Engineer: The target is a PucR family transcriptional regulator ligand-binding domain-containing protein from Streptomyces, with this sequence: MHVEDLLRLESLDLELLWGDEQQLVREITGVTATDLQDPTRFLRPGEVVLSGLVWWSPGNGTEKISRFVSALATAGAAALLAGEETHGAVPDELTRSCRENGIALLAVPSRTNFRAITEAV

The starting design is a 64-residue minibinder: MRPDFTIRLEFYEDDGDQLIVELTVEFEKGPPHSYTFEVPPDFSDEELIEKARIFLKLLLGIPQ

Computed backbone of the complex, before any changes:
């Protein structure tokens, strides 16, 4: 399964926020659901990271976003799937950081539970 | 009636000032599903329960 295949799973209703062909053709080796600020010790290369972004808040989240996305890139994550439930939307700062670090970013609508994603991968 | 699942919490120390919690939901049928998050080491039961509720909702879509 590749990152782009997640978008073809219509039941998940995922939205691509950023990712070009290089990111979308990456093979997925697994999935990790996390709200750790630095999830590196629990990640393996090629995993998709699911996060509700519970650690994030408006106004002081820029440094936290940068560290989180940099950690994903260092660990070799294939993509970030960010939940819209916690904050109502995926922060634009997250999209910019993912673009800068070369990590595909997909939005998870609030009606799509993370269990459905982990069972599909 | 209650859902057919159980919840397990496992705690790990980190090099920082936080504890790592792994919340695992086990179903009678199907694979378990886990979510990791942080709590301060002096957390209250109320803080842990509130975070677990948030992450269970993300995993299952059902309020506790």
């Amino acid at each position: 399964m590749h990152v782009e295949d997640l978008l073809r799973l219509e039941s998940l209703d995922l939205e691509l926020l950023w990712g070009d062909e290089q990111q979308l053709v990456r093979e997925i080796t697994g999935v990790t659901a996390t709200d750790l600020q630095d999830p590196t010790r629990f990640l393996r290369p090629g995993e998709v990271v699911l996060s509700g972004l519970v650690w994030w808040s408006p106004g002081n989240g820029t440094e936290k976003i940068s560290r989180f996305v940099s950690a994903l890139a260092t660990a070799g994550a294939a993509a970030l799937l960010a939940g819209e439930e916690t904050h109502g939307a995926v922060p634009d700062e997250l999209t910019r950081s993912c673009r800068e670090n070369g990590i595909a970013l997909l939005a998870v609508p609030s009606r799509t539970n993370f269990r459905a994603i982990t069972e599909a991968v | 009636m209650r859902p057919d699942f159980t919840i397990r919490l496992e705690f790990y120390e980190d090099d920082g000032d936080q504890l790592i919690v792994e919340l695992t939901v086990e179903f009678e049928k199907g694979p378990p599903h886990s979510y990791t998050f942080e709590v301060p080491p002096d957390f209250s039961d109320e803080e842990l329960i509130e975070k677990a509720r948030i992450f269970l909702k993300l995993l299952l879509g059902i309020p506790q």

How does it sit?

Analyst: The structures and binding effects are all predictions from modelled interfaces, not measurements. The binder's third strand pairs with target Ala33 and Asp35 through the backbone of its Thr36. Along that strand, binder His33 meets target Arg115, Thr118 and Glu119, while binder Tyr35 rests against target Phe114 and hydrogen-bonds to the backbone of target Gly52. Binder helix residues Leu58 to Leu60 make backbone hydrogen bonds with target residues 113 to 115.

Engineer: Call the best design so far the reference, and compare each binder variant with it. What does leucine in place of Glu38 do?

Analyst: It is expected to reduce affinity sharply. Either side chain lies against target Leu36, so the local contact does not explain this. Elsewhere on the strand, binder Tyr35 loses its bond to target Gly52, and binder His33 leaves target Glu119.

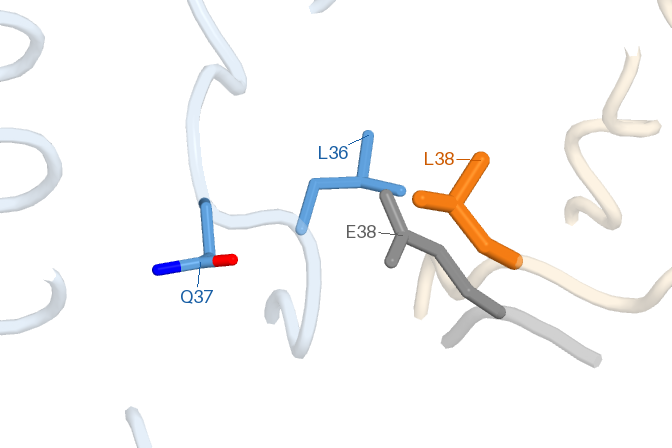
Leucine in place of binder Glu38 near target Leu36 and Gln37, with the old side chain gray, the new orange and the target's residues blue. In every panel, a dashed line is a polar contact in that particular model; the text counts only contacts that most of the models share.

Engineer: What about asparagine in place of Met1, with tyrosine in place of Leu58?

Analyst: That is a predicted gain, and it becomes the reference. The tyrosine keeps leucine's contacts with target Glu85 and Phe114, reaches target Gly52 and Gly83, and hydrogen-bonds to both backbone and side chain of target Thr86. A hydroxyl-tipped ring seems to suit these loops, where glycines leave backbone accessible. Binder position 1 has no lasting contact, so tyrosine is the likelier contributor, though its effect is not isolated.

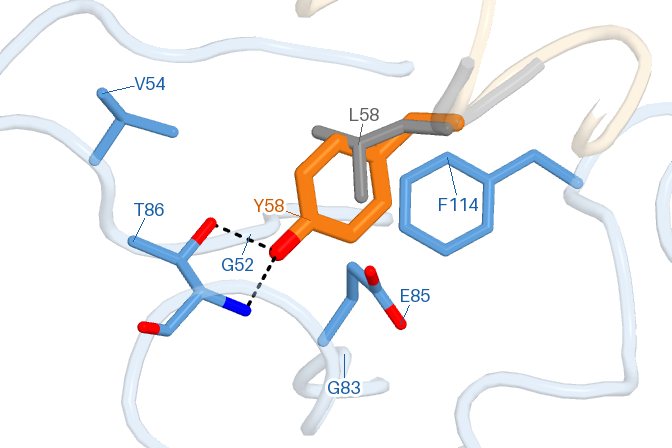
Tyrosine in place of binder Leu58, among target Gly52, Gly83, Glu85, Thr86 and Phe114.

Engineer: And valine in place of Glu38?

Analyst: It is computed to be strongly unfavorable. The short, branched side chain only grazes target Leu36, where glutamate made fuller contact, and binder Tyr35 loses target Gly52 and Phe114. Since leucine kept the local packing and also fared poorly, glutamate's polar end may matter.

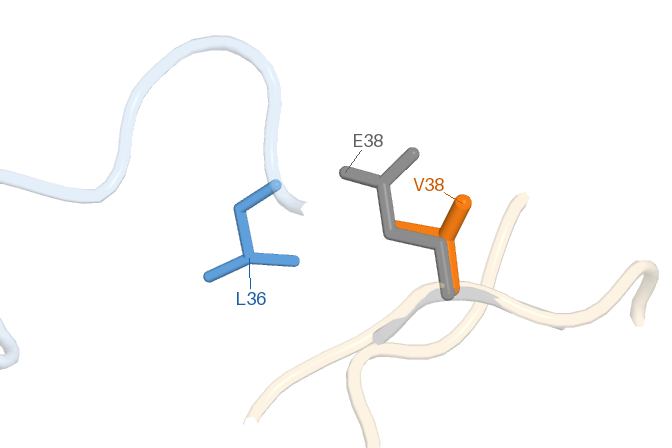
Valine in place of binder Glu38, beside target Leu36.

Engineer: How do phenylalanine in place of Tyr35 and tryptophan in place of Tyr58 fare?

Analyst: Together they give a predicted loss. Phenylalanine lacks the hydroxyl to bond with target Gly52 and also leaves target Phe114. Tryptophan picks up target Val54 but gives up target Gly83, Glu85 and Thr86. Aromatic bulk alone seems insufficient, although the cost cannot be divided between the substitutions.

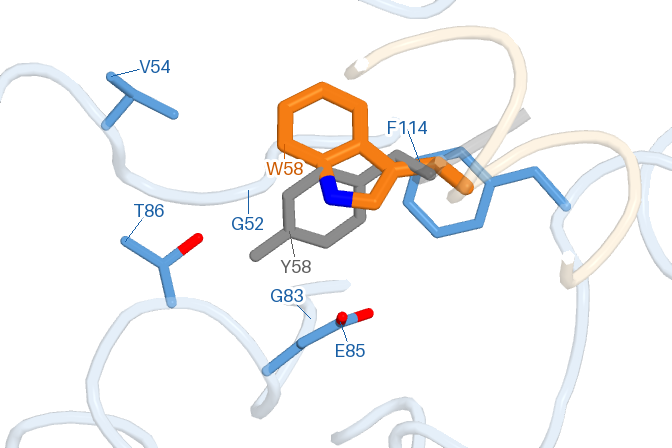
Tryptophan in place of binder Tyr58, with target Gly52, Val54, Thr86 and Phe114.

Engineer: What about just tryptophan in place of Tyr35?

Analyst: This is expected to reduce affinity. The larger ring still covers target Ala33 to Asp35 and hydrogen-bonds to that aspartate, but loses target Gly52 and Phe114. Its ring nitrogen apparently cannot stand in for tyrosine's hydroxyl.

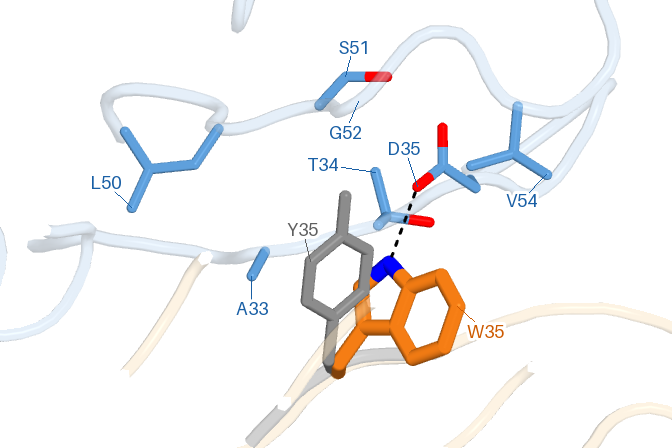
Tryptophan in place of binder Tyr35, with target Ala33, Thr34, Asp35 and Gly52.

Engineer: Suppose we have histidine in place of Tyr58 and tyrosine in place of Ile62.

Analyst: The pair is computed to be unfavorable. Histidine retains target Gly52 and Phe114 but loses target Gly83, Glu85 and Thr86, plausibly because it is shorter. Binder Tyr35 also loses its bond to target Gly52. Neither residue at binder loop position 62 engages the target consistently.

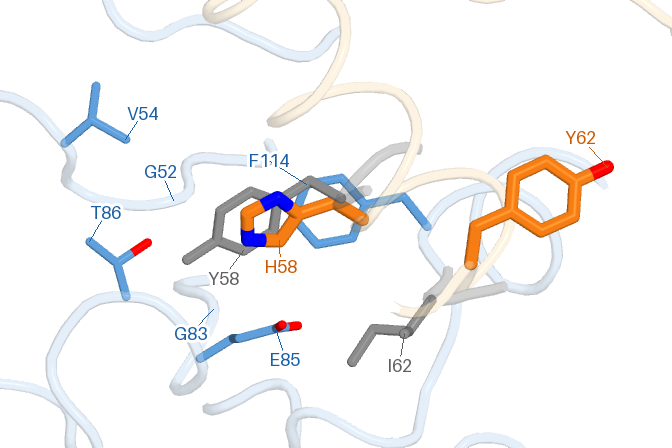
Histidine in place of binder Tyr58 and tyrosine in place of binder Ile62, with target Gly52, Thr86 and Phe114.

Engineer: And leucine in place of His33?

Analyst: It is expected to enhance affinity, and this variant is the new reference. Leucine keeps histidine's packing against target Arg115 and Thr118, dropping only target Glu119. Arginine's carbon chain and threonine's methyl group offer a nonpolar surface, which may suit leucine better than a polar ring.

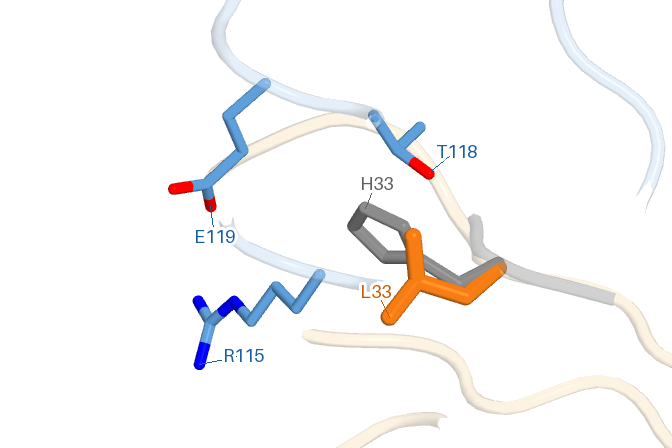
Leucine in place of binder His33, with target Arg115, Thr118 and Glu119.

Engineer: What happens with tryptophan in place of Leu60 and valine in place of Ile62?

Analyst: A large loss is predicted. Tryptophan leans on target Arg115, but leucine's backbone bond to target Asn113 disappears. Binder Leu33 leaves that arginine, and binder Tyr35 loses target Gly52 and Phe114. Binder position 62 still has no stable contact, so bulk at the helix end may be what unsettles the strand.

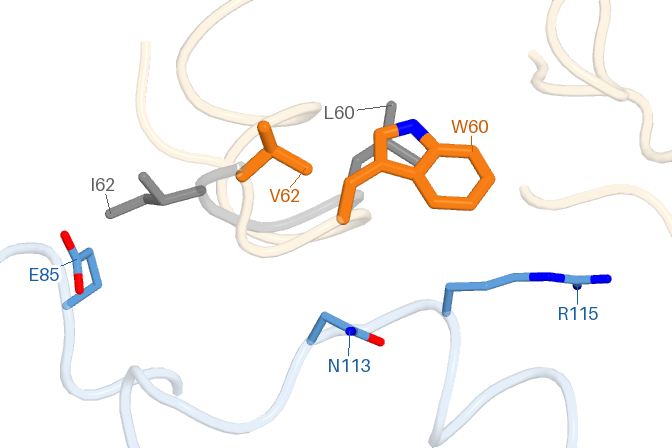
Tryptophan in place of binder Leu60 and valine in place of binder Ile62, with target Glu85, Asn113 and Arg115.

Engineer: How about glutamine in place of Leu59 and glycine in place of Leu60?

Analyst: They are computed to be highly unfavorable. The binder shifts, and glutamine hydrogen-bonds to the backbone of target Glu84, Glu85, Pro109 and Thr112, while glycine merely brushes target Val54. The leucines' backbone bonds to target Arg115 and Asn113 are gone. New hydrogen bonds apparently do not repay the loss of the original seating.

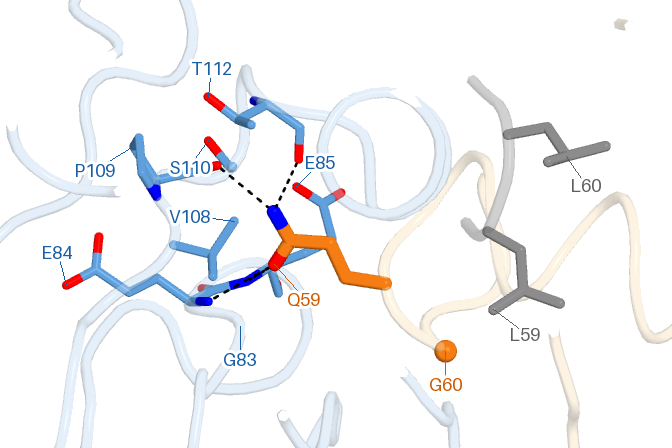
Glutamine in place of binder Leu59 and glycine in place of binder Leu60 near target Glu84, Glu85, Pro109 and Thr112, with the old binder overlaid on the new pose.

Engineer: And tryptophan in place of Phe27, with aspartate in place of Gly61?

Analyst: That variant is expected to reduce affinity. Either ring on the binder's second strand rests on target Arg115, and either loop residue hardly reaches target Asn113. The contacts leave this result unexplained.

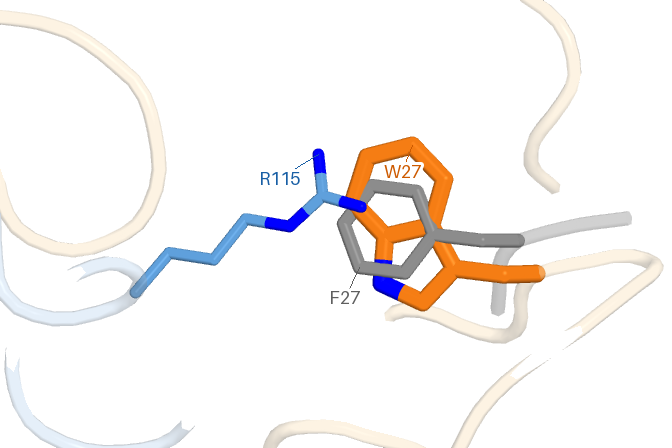
Tryptophan in place of binder Phe27, beside target Arg115.

Engineer: What comes of arginine in place of Glu38 and phenylalanine in place of Leu60?

Analyst: The predicted loss is large. Arginine reverses the charge but still lies against target Leu36. Phenylalanine only skims target Asn113 and Arg115, without leucine's backbone bond, and binder Tyr35 again loses target Gly52 and Phe114. Either substitution could be responsible.

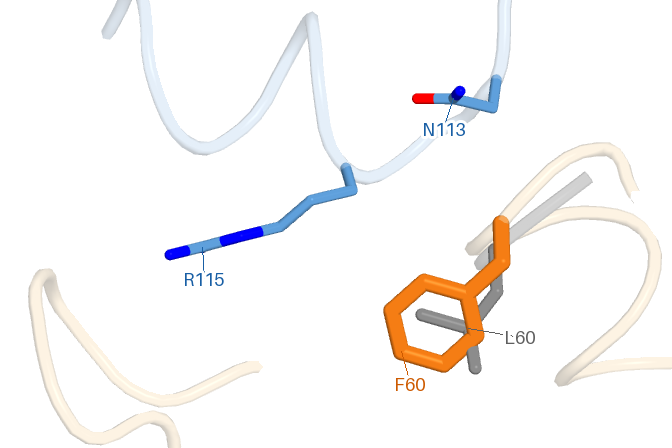
Phenylalanine in place of binder Leu60, near target Asn113 and Arg115.

Engineer: What about glutamate in place of Pro3 and leucine in place of Asp14?

Analyst: They are computed to be favorable, and both enter the reference. Proline had no persistent contact, whereas glutamate forms a salt bridge with target Arg115, complementing the charge of a residue the binder already packs against. That is the likelier cause, since binder position 14 has no steady partner before or after, but the two are not separated.

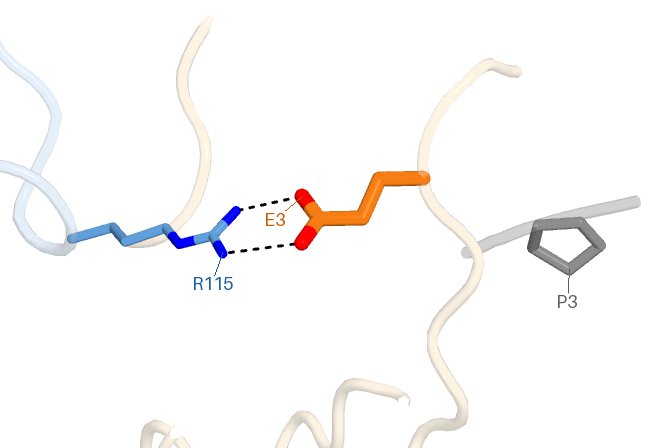
Glutamate in place of binder Pro3 near target Arg115, with the old binder overlaid on the new pose.

Engineer: Then aspartate in place of Glu3, with glutamate in place of Phe27?

Analyst: This is expected to reduce affinity greatly. The shorter aspartate loses the salt bridge to target Arg115. Binder Glu27 forms one instead, but gives up the ring's packing and sits near the like charge of target Glu119. Where the acid is placed seems to matter as much as having one.

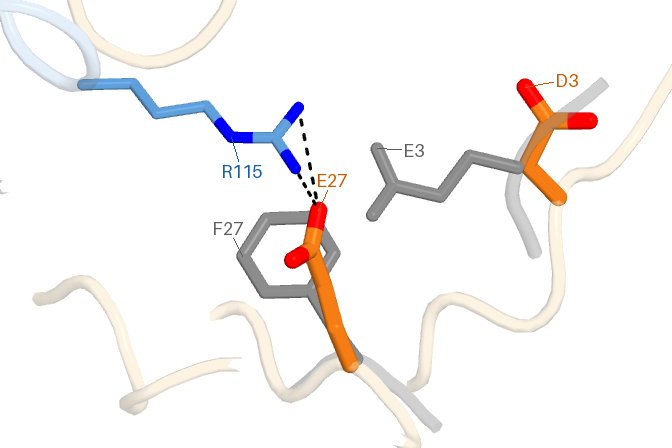
Glutamate in place of binder Phe27 and aspartate in place of binder Glu3, with target Arg115.

Engineer: How do alanine in place of Gly30 and valine in place of Ser34 compare?

Analyst: Predicted affinity is about the same, so the reference stays. Alanine gains a glancing touch on target Arg115, and valine, like serine, scarcely meets target Ala33. Both positions look peripheral.

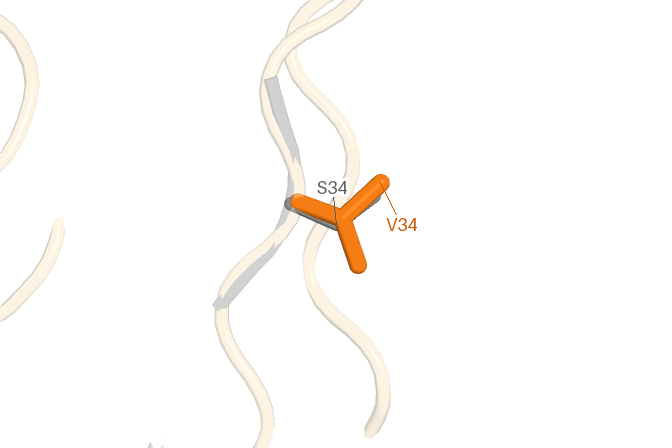
Valine in place of binder Ser34, with no target residue close enough to draw.

Engineer: And alanine in place of Leu59?

Analyst: It is computed to be very unfavorable. The backbone bond to target Arg115 survives, yet binder Leu33 loses target Thr118, and binder Tyr35 loses target Gly52 and Phe114. The leucine side chain may brace these residues, a role its direct contact would not reveal.

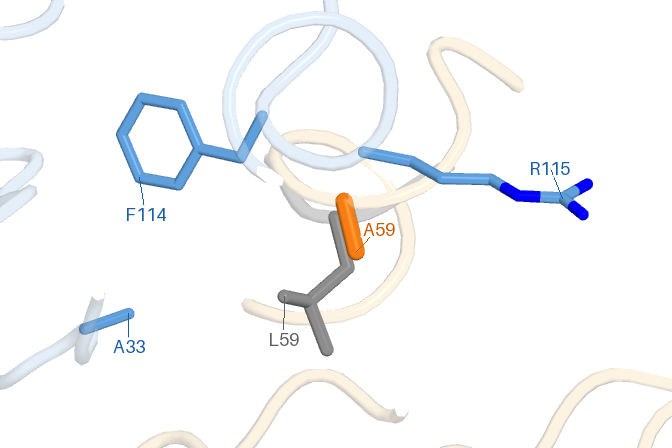
Alanine in place of binder Leu59, with target Ala33, Phe114 and Arg115.

Engineer: What about asparagine in place of Arg2 and aspartate in place of Tyr12?

Analyst: The prediction is essentially neutral, and neither is kept. Aspartate, on the first strand, turns a faint contact with target Arg41 into a salt bridge, while binder position 2 stays unengaged. The cost of stripping water from the charges may offset their attraction.

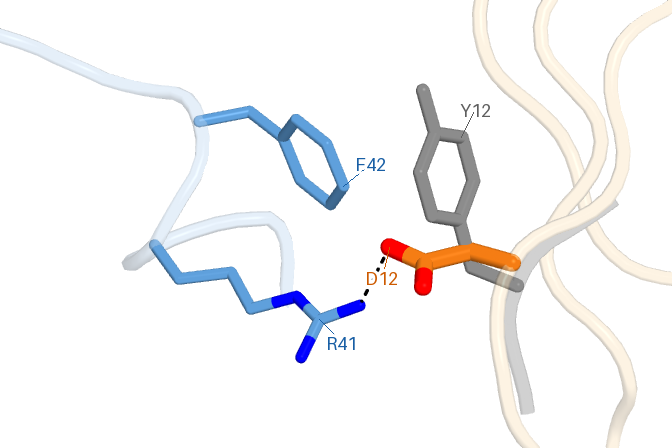
Aspartate in place of binder Tyr12, near target Arg41 and Phe42.

Engineer: Consider glutamine in place of Leu33 and serine in place of Tyr58.

Analyst: They bring a steep predicted loss. Glutamine stays against target Arg115 but trades packing on target Thr118 for a hydrogen bond. Serine holds only target Phe114, losing target Gly52, Gly83, Glu85 and Thr86. Vacating the ring's site is probably costly, though glutamine may contribute.

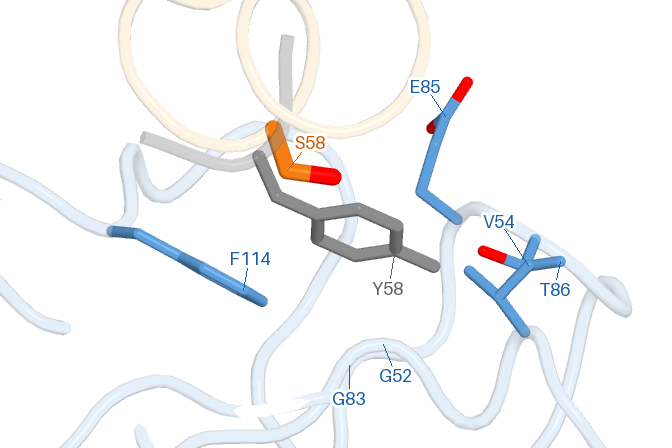
Serine in place of binder Tyr58, among target Gly52, Gly83, Glu85, Thr86 and Phe114.

Engineer: And isoleucine in place of Glu22?

Analyst: Little change in affinity is expected, and the reference stands. This second-strand position gains a light touch on target Phe42, while binder Thr36 loses a hydrogen bond to target Thr34. The effects may be small or may cancel.

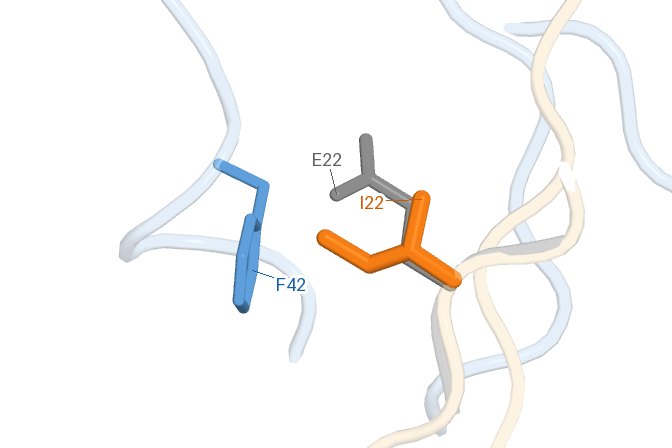
Isoleucine in place of binder Glu22, near target Phe42.

Engineer: What about alanine in place of Gly30, with isoleucine in place of Phe43?

Analyst: Computed affinity hardly moves, so neither is adopted. Alanine again just brushes target Arg115, and binder loop position 43 has no regular target contact with either side chain.

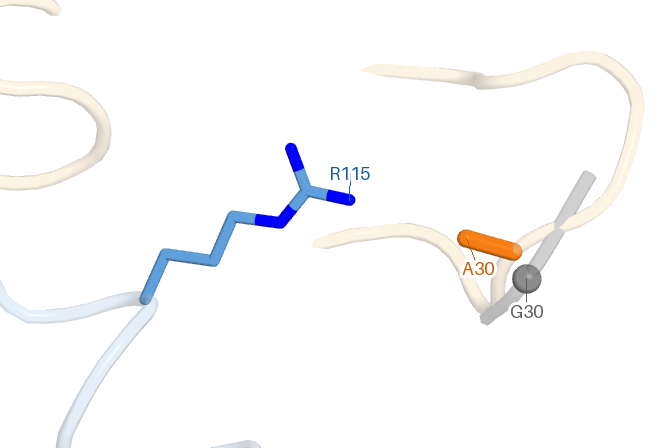
Alanine in place of binder Gly30, near target Arg115.

Engineer: Which design is best overall?

Analyst: The current reference, whose modelled interface is confident, shows a large predicted gain over the start. It carries asparagine in place of Met1, glutamate in place of Pro3, leucine in place of Asp14, leucine in place of His33 and tyrosine in place of Leu58.

Its sequence is: NREDFTIRLEFYELDGDQLIVELTVEFEKGPPLSYTFEVPPDFSDEELIEKARIFLKYLLGIPQ

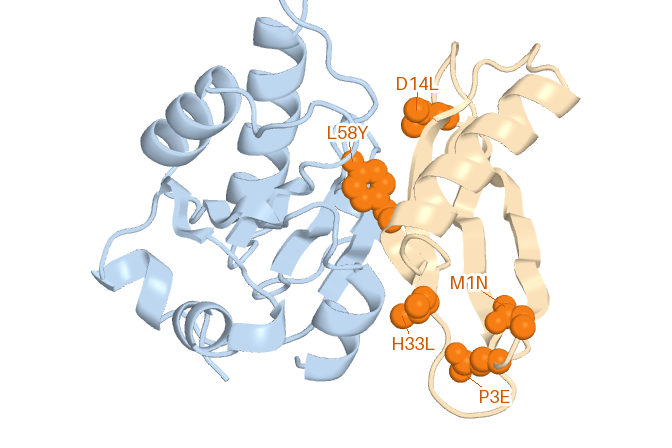
The whole final complex, with the target pale blue, the binder pale orange and side chains that differ from the start as orange spheres.

Engineer: So what does this target want from a binder?

Analyst: The predictions favor a strand and a helix end anchored by backbone hydrogen bonds, through binder Thr36 and residues 58 to 60. They favor tyrosine at binder positions 35 and 58, combining ring packing with hydrogen bonds to target Gly52 and Thr86. Around target Arg115, they favor nonpolar contact from binder Phe27 and Leu33, plus a glutamate reaching from position 3. Binder Glu38, which in the final model meets target Leu36 and bonds to the backbone of target Gln37, is best kept, as are binder Leu59 and probably Leu60. Binder Ile20 and Phe55 add packing, and binder Lys57 pairs with target Glu85, though no variant probes them.

The predictions disfavor leucine or valine at binder position 38, tryptophan at 35 and alanine at 59. From paired substitutions, they also argue against replacing the tyrosine at 58, an acid at 27, and large rings or glycine at 60. Many predicted losses coincide with binder Tyr35 losing its bond to target Gly52, even when the substitution lies elsewhere, so a new contact is best weighed against what it disturbs.